# Substitutions in a nanobody against PqqA binding protein

The target was the PqqA binding protein from Acetobacteraceae, possibly a single domain of it. Its site combined a strand, the neighbouring loops and a largely nonpolar patch contributed by helices.

Target sequence: MTPLTEQDSPGFTRGYRLQHDKVRDQWLIQAPERALIADPIAAIVLQLLDGKRSVASIIDELCSRFDAPRETIAHDVMALLSGLIEKRVLRL

Starting nanobody (VHH, 122 residues): QVQLVESGGGVVQAGGSLRLSCAASGSKLKILIMAWYRQAPGNVRRLVAAIDAETGATNYEDSVRGRFTISRDNAENTVSLQMNSLKPEDTAIYYCNVIELSDNKFFNIESWGQGTQVTVSS

In silico complex, binder last:
């Protein structure tokens, strides 16, 4: 119910972790009963989550890596993270 | 959440055949890929064969091409692996793998079966 802001620093909820499957070169979130295979952009965002970095800092980092408007990057980052917070994969 | 139930493993002599089966039940999402992986002791889990659930396109590891056939029964959401001309190096735990299309644009959902042992004796 709490809306995500760019000043928040989300982290993984207990029982969820980011893993790199080196054999398939895929990043995934390991959940108790399944894995969520991240697309390439989501994988980059999730690797920057350490519970200390703000969402704004993550967005700014992506802006330095990708030639896209900040508004577009912010929209996608906020949608990704808000969805994971709603599902309690991440927490504030 | 999809539940995967594997069957058909066992012990067989070299040159023999086995048919593995995996039933995918409880899926609420579109299945994109069904596959078989295997893991020999001390090794990583490796792809054996995969089938695209929509097109029927298949992909095989080179060492099994011509000997193994993956197939899917669309009505039952079952994937099978026919293994012919088995060799001792085919000995491994075989795992069923399913990838479903998520309603989240950033992710797909991967599920694994519990594994079934295949042992090929010489």
């Amino acid at each position: 119910m709490t809306p995500l802001t760019e000043q928040d620093s989300p982290g993984f909820t207990r029982g969820y972790r980011l893993q790199h499957d080196k054999v398939r070169d895929q990043w995934l979130i390991q959940a108790p009963e399944r894995a969520l295979i991240a697309d390439p952009i989501a994988a980059i965002v999730l690797q920057l989550l350490d519970g200390k970095r703000s969402v704004a800092s993550i967005i700014d980092e992506l802006c330095s890596r990708f030639d896209a408007p900040r508004e577009t990057i912010a929209h996608d980052v906020m949608a990704l993270l808000s969805g994971l917070i709603e599902k309690r994969v991440l927490r504030l | 959440q999809v539940q995967l139930v594997e069957s058909g493993g066992g012990v067989v002599q070299a040159g023999g055949s086995l048919r593995l089966s995996c039933a995918a039940s409880g899926s609420k999402l579109k299945i994109l890929i069904m596959a078989w992986y295997r893991q020999a002791p001390g090794n990583v889990r490796r792809l054996v064969a995969a089938i695209d659930a929509e097109t029927g396109a298949t992909n095989y590891e080179d060492s099994v091409r011509g000997r193994f056939t993956i197939s899917r029964d669309n009505a039952e959401n079952t994937v099978s692996l026919q293994m012919n001309s088995l060799k001792p190096e085919d000995t491994a735990i075989y795992y069923c793998n399913v990838i479903e299309l998520s309603d989240n644009k950033f992710f797909n959902i991967e599920s694994w079966g519990q594994g079934t042992q295949v042992t090929v004796s010489s």

Numbering runs sequentially along each chain and follows no antibody scheme. All structures and changes in binding came from computation, not from measurement.

At the start, the binder's CDR3 loop lay along the target strand, making backbone hydrogen bonds to target A35, I37 and, just past the strand, D39. Each trial made one substitution in the parent, the best design up to that point.

## Trial 1: Position 105

K to Y at position 105 was predicted to reduce affinity relative to the parent. The binder's lysine had formed a salt bridge with D76 on a target helix, which neutral tyrosine cannot do. Losing that charge pair may explain the drop, although the variant could not be placed reliably.

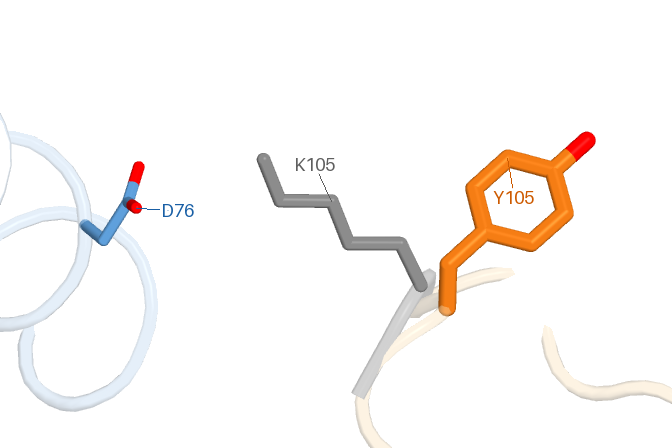
K to Y at binder position 105 beside target D76, with the old side chain gray, the new one orange and target residues blue. Dashes in these pictures mark polar contacts in a single prediction; the discussion ignores those that don't recur across predictions.

## Trial 2: Position 108

N to F at position 108 was a predicted regression from the parent. Binder N108 had made a backbone-to-backbone hydrogen bond with target I37. Phenylalanine has the same backbone groups, and its placement was uncertain, so the contacts did not explain the loss.

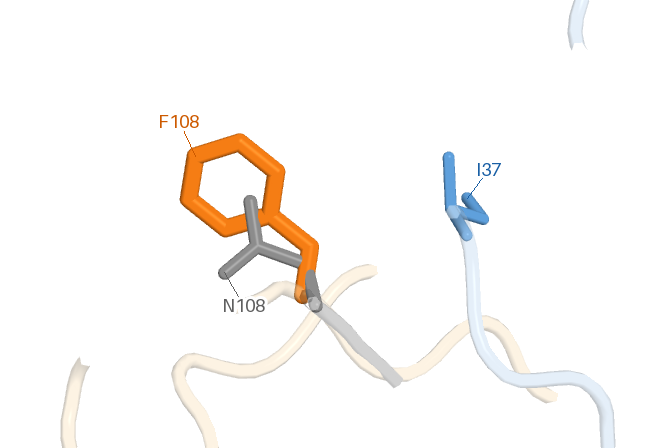
N to F at position 108 near target I37, with the variant overlaid on the parent's pose.

## Trial 3: Position 97

With N to L at position 97, predicted binding went down. The asparagine, at the base of CDR3, had only grazed target R24, and no dependable pose emerged for leucine. A nonpolar group may be less welcome beside that arginine, but so faint a contact was thin evidence.

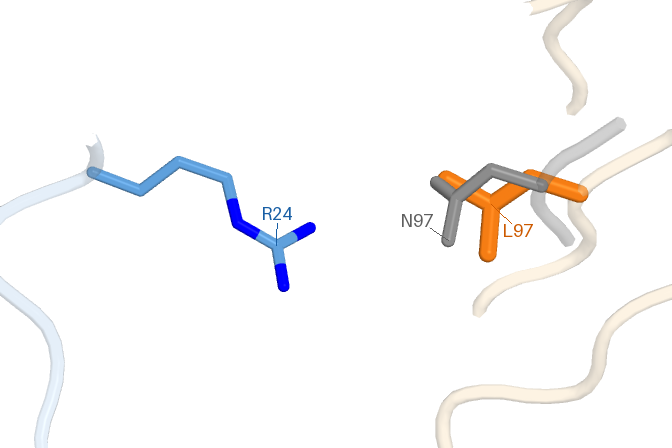
N to L at position 97 near target R24.

## Trial 4: Position 106

For F to Y at position 106, the model expected binding to rise. The phenylalanine had rested against target A42, D76, A79 and L80, with a backbone hydrogen bond to D39. Tyrosine kept that bond and the packing on A42 and L80, and traded the other packing for a hydrogen bond to the backbone of D76.

The added hydroxyl probably suited a spot where nonpolar surface meets polar groups. Y106 was carried forward.

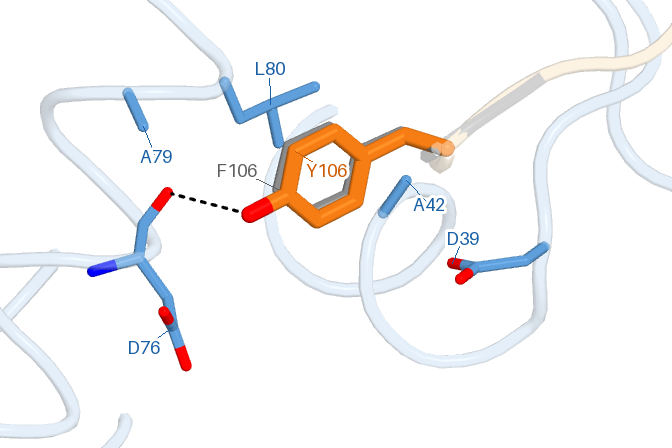
F to Y at position 106 among target D39, A42, D76, A79 and L80.

## Trial 5: Position 107

F to L at position 107 was predicted to reduce affinity sharply. The binder's ring had sat in a hydrophobic pocket formed by target I29, L36, I37, A38, L46, L80 and L84, bridging strands and helices. The smaller leucine may have filled it less well in this parent, though its binding mode was unresolved.

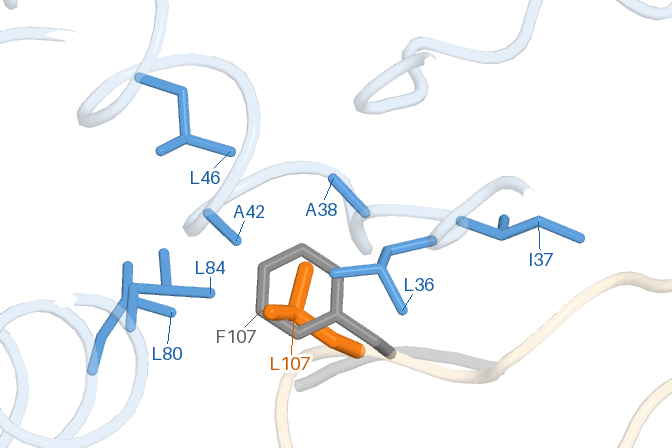
F to L at position 107 among target L36, I37, A38, A42, L46, L80 and L84.

## Trial 6: Position 109

I to L at position 109 came out as a predicted step back. The isoleucine had packed against R34 on the target strand, while the leucine variant gave no trustworthy pose. Isoleucine branches at its beta carbon, which favors extended backbones, so it may have helped hold this stretch of CDR3 in shape.

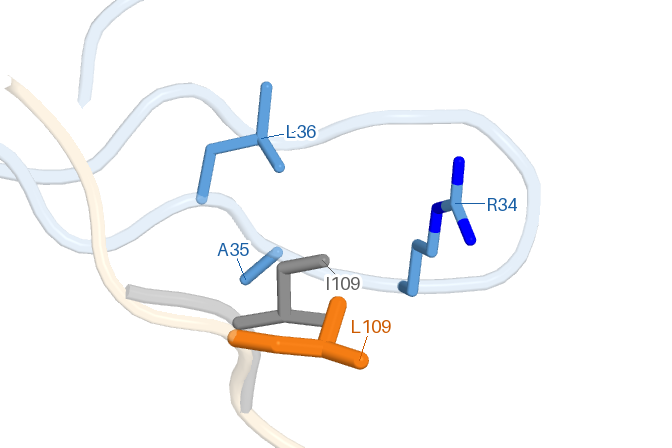
I to L at position 109 beside target R34, A35 and L36.

## Trial 7: Position 107

With F to I at position 107, predicted binding fell steeply. The ring's contacts across the hydrophobic pocket gave way to an uncertain placement. Isoleucine is also nonpolar, but it carries its bulk close to the backbone and probably could not match the ring's reach.

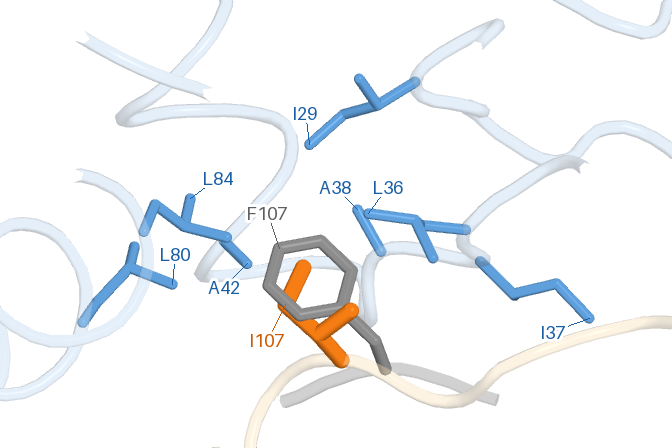
F to I at position 107 among target I29, L36, I37, A38, A42, L80 and L84.

## Trial 8: Position 110

For E to D at position 110, binding was expected to strengthen. The glutamate had made a salt bridge with target R24 and a backbone hydrogen bond with A35, and had packed on I37. Aspartate kept all of these and added packing on target L28 and A35, while binder I109 eased away from target R34.

The shorter acid may have let the loop sit closer without giving up the charge pair. D110 joined Y106 in the parent.

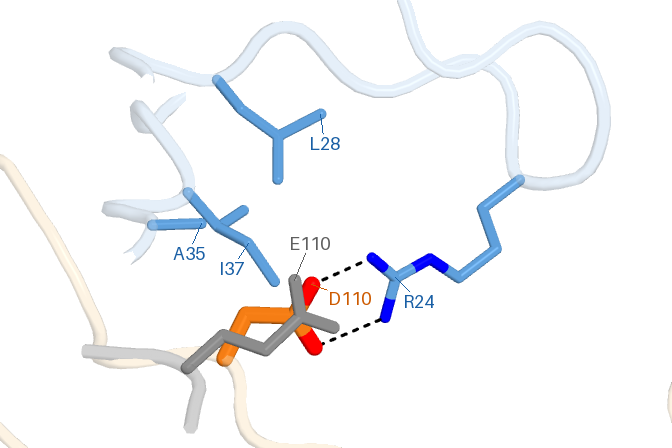
E to D at position 110 with target R24, L28, A35 and I37.

## Trial 9: Position 103

D to W at position 103 was predicted to weaken affinity greatly. In this parent, binder D103 formed a salt bridge with K87 on a target helix. Tryptophan removed the charge and added a bulky ring, and either could have contributed. The variant had no reliable pose.

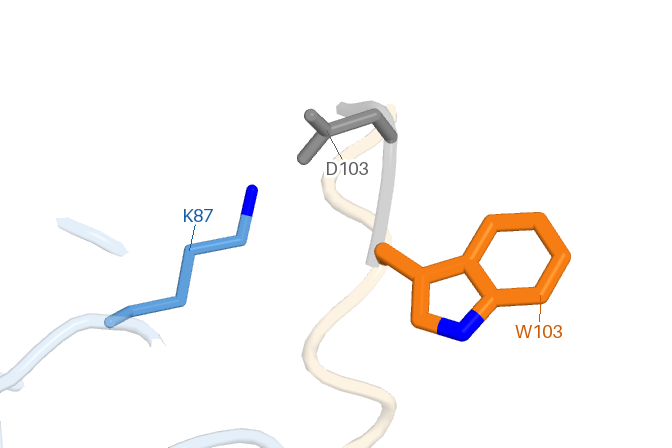
D to W at position 103 near target K87, with the variant overlaid on the parent's pose.

## Trial 10: Position 108

N to M at position 108 was a large predicted regression. The asparagine's contact was still its backbone bond to target I37, and the methionine variant could not be positioned with confidence. Together with the phenylalanine result, this suggested that nonpolar side chains suited the position poorly.

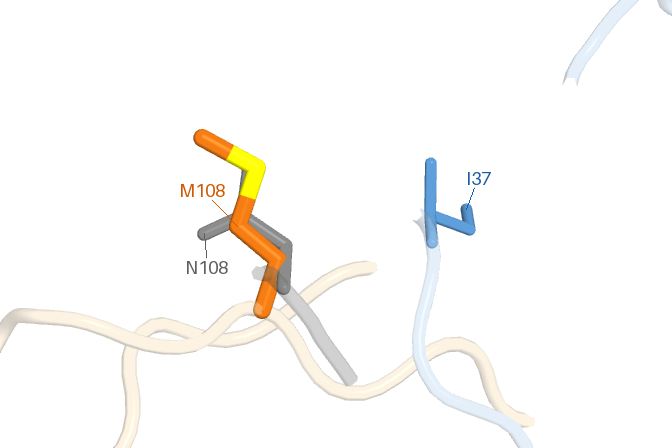
N to M at position 108 near target I37, with the variant overlaid on the parent's pose.

## Trial 11: Position 110

With D to I at position 110, modelled binding dropped a long way. The aspartate had paired with target R24, bonded to the backbone of A35 and packed on L28, A35 and I37. Isoleucine's placement was uncertain. Since it can pack but cannot form a salt bridge, the charge was probably the important loss.

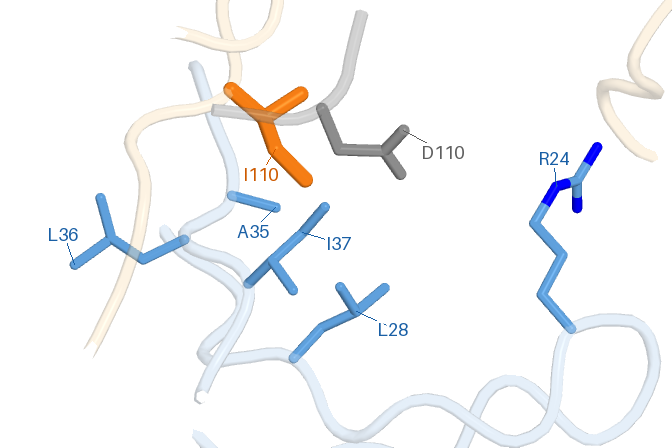
D to I at position 110 with target R24, L28, A35, L36 and I37.

## Trial 12: Position 109

For I to D at position 109, the model expected a steep fall in binding. By then the isoleucine only brushed target R34, A35 and L36. Aspartate gave no credible pose, despite the arginine nearby. It is a poor strand former, so the cost may have lain in the loop's shape.

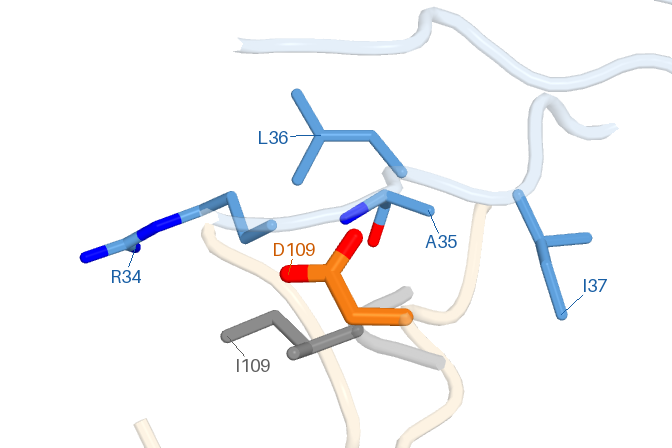
I to D at position 109 beside target R34, A35, L36 and I37, with the variant overlaid on the parent's pose.

## Trial 13: Position 107

F to I at position 107, now in the parent carrying D110, was predicted to cut affinity heavily. Phenylalanine had occupied the same hydrophobic pocket, and the isoleucine variant again lacked a dependable pose. The improvement at position 110 evidently did not offset the loss of the ring.

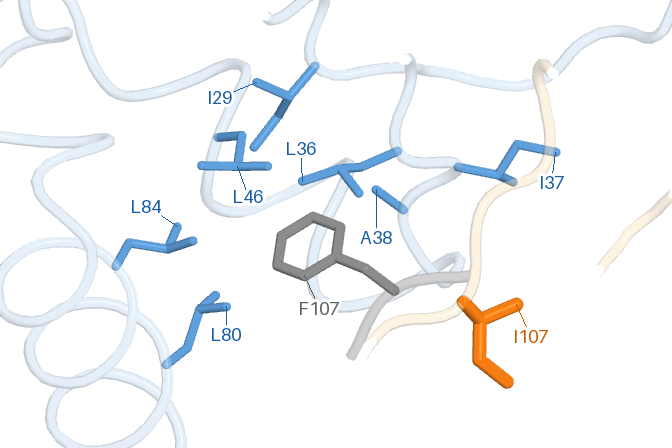
F to I at position 107 among target I29, L36, I37, A38, L46, L80 and L84, with the variant overlaid on the parent's pose.

## Trial 14: Position 108

N to R at position 108 was a predicted improvement on the parent. Arginine kept the backbone hydrogen bond to target I37 and made no new contact, so the contacts did not account for the gain. Its length resembles methionine's, which suggested that its polar, charged end mattered more than its size. R108 was carried forward with Y106 and D110.

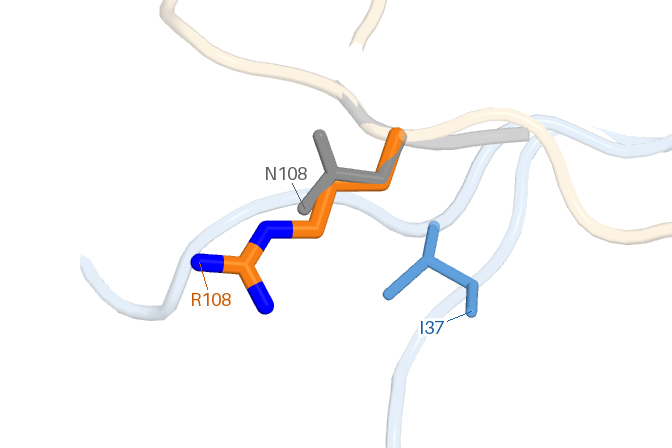
N to R at position 108 beside target I37.

## Trial 15: Position 109

With I to G at position 109, predicted binding declined. Glycine retained faint contact with target A35 and L36 but lost R34, and binder D110 no longer packed on target L28. Glycine makes a backbone more flexible, so the result fitted the idea that isoleucine steadied this segment.

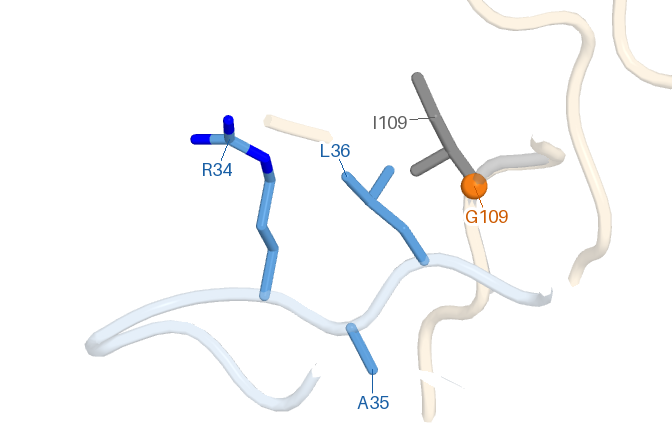
I to G at position 109 beside target R34, A35 and L36.

## Trial 16: Position 107

For F to L at position 107, this time alongside D110 and R108, the model expected binding to hold about level. Leucine kept the ring's packing on target I29, L36, A38 and L84 but did not reach L46 or L80. Binder Y106 gained packing on target A79, while D110 lost L28.

The contrast with trial 5 suggested that the newer parent could better tolerate a partly filled pocket. With no gain predicted, F107 stayed.

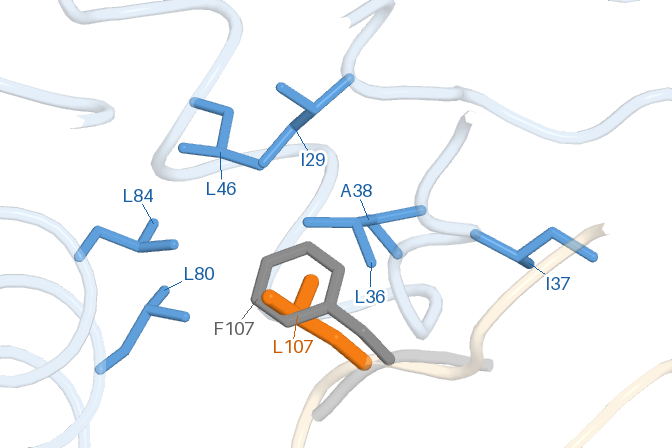
F to L at position 107 among target I29, L36, I37, A38, L46, L80 and L84.

## Trial 17: Position 103

D to Q at position 103 was predicted to lower affinity. The salt bridge with target K87 dwindled to a marginal contact. Glutamine is polar but neutral and much smaller than tryptophan, so the two results together pointed to the negative charge as what this position needed.

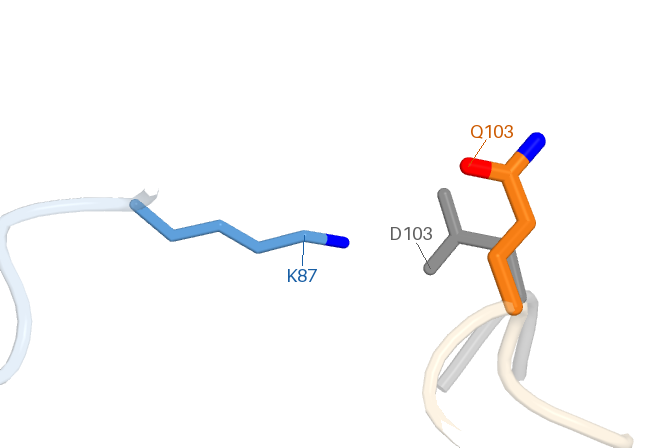
D to Q at position 103 near target K87.

## Trial 18: Position 107

F to I at position 107, in the parent carrying R108, was a large predicted setback. Isoleucine packed on target L36, A38, L80 and L84 but lost the ring's contacts with I29 and L46. Binder N104 gained a hydrogen bond to the backbone of target L80, Y106 bonded to and packed on target D76, and D110 lost target L28.

The added contacts did not compensate. Leucine had been tolerated in this same parent and had still reached I29, so side-chain shape appeared to matter as well as size.

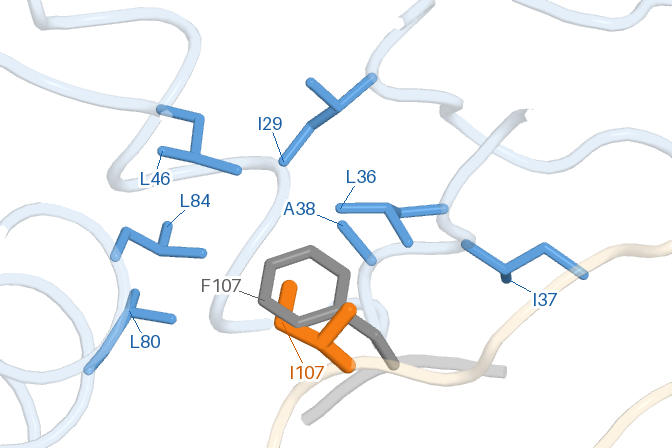
F to I at position 107 among target I29, L36, I37, A38, L46, L80 and L84.

## The final design

The best design came from trial 14 and combined F to Y at position 106, N to R at position 108 and E to D at position 110.

Final sequence: QVQLVESGGGVVQAGGSLRLSCAASGSKLKILIMAWYRQAPGNVRRLVAAIDAETGATNYEDSVRGRFTISRDNAENTVSLQMNSLKPEDTAIYYCNVIELSDNKYFRIDSWGQGTQVTVSS

It was predicted to bind far better than the starting nanobody, with moderate confidence in the modelled interface. Alongside the contacts of the central CDR3 residues, binder I99 packed on target I37, and framework Y37 and W112 packed on target R24. The final model lacked the earlier bonds from binder K105 and Y106 to target D76, so their role remained uncertain.

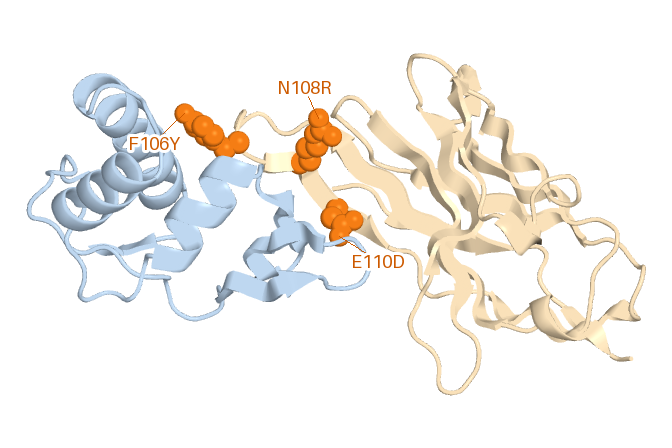
The final complex, with the target pale blue, the binder pale orange and side chains that differ from the start shown as orange spheres.

## What the target wants from a binder

The predictions favored an extended CDR3 whose backbone at positions 106, 108 and 110 bonded to target D39, I37 and A35. At its centre, they favored phenylalanine at position 107, filling the pocket lined by target I29, L36, A38, L46, L80 and L84. Leucine there was tolerated only in the last parent, and isoleucine in none. Next to it, tyrosine was preferred at position 106, against target L80.

They also favored an acid at each end of this segment: aspartate at position 103 for target K87, and aspartate over glutamate at position 110 for target R24. Arginine did best at position 108 and isoleucine at position 109, for reasons the contacts left open.

The changes to avoid, by these predictions, were neutralizing either acid, putting a nonpolar side chain at position 108, and replacing I109 with leucine, aspartate or glycine. Single trials also argued for keeping binder K105 and N97.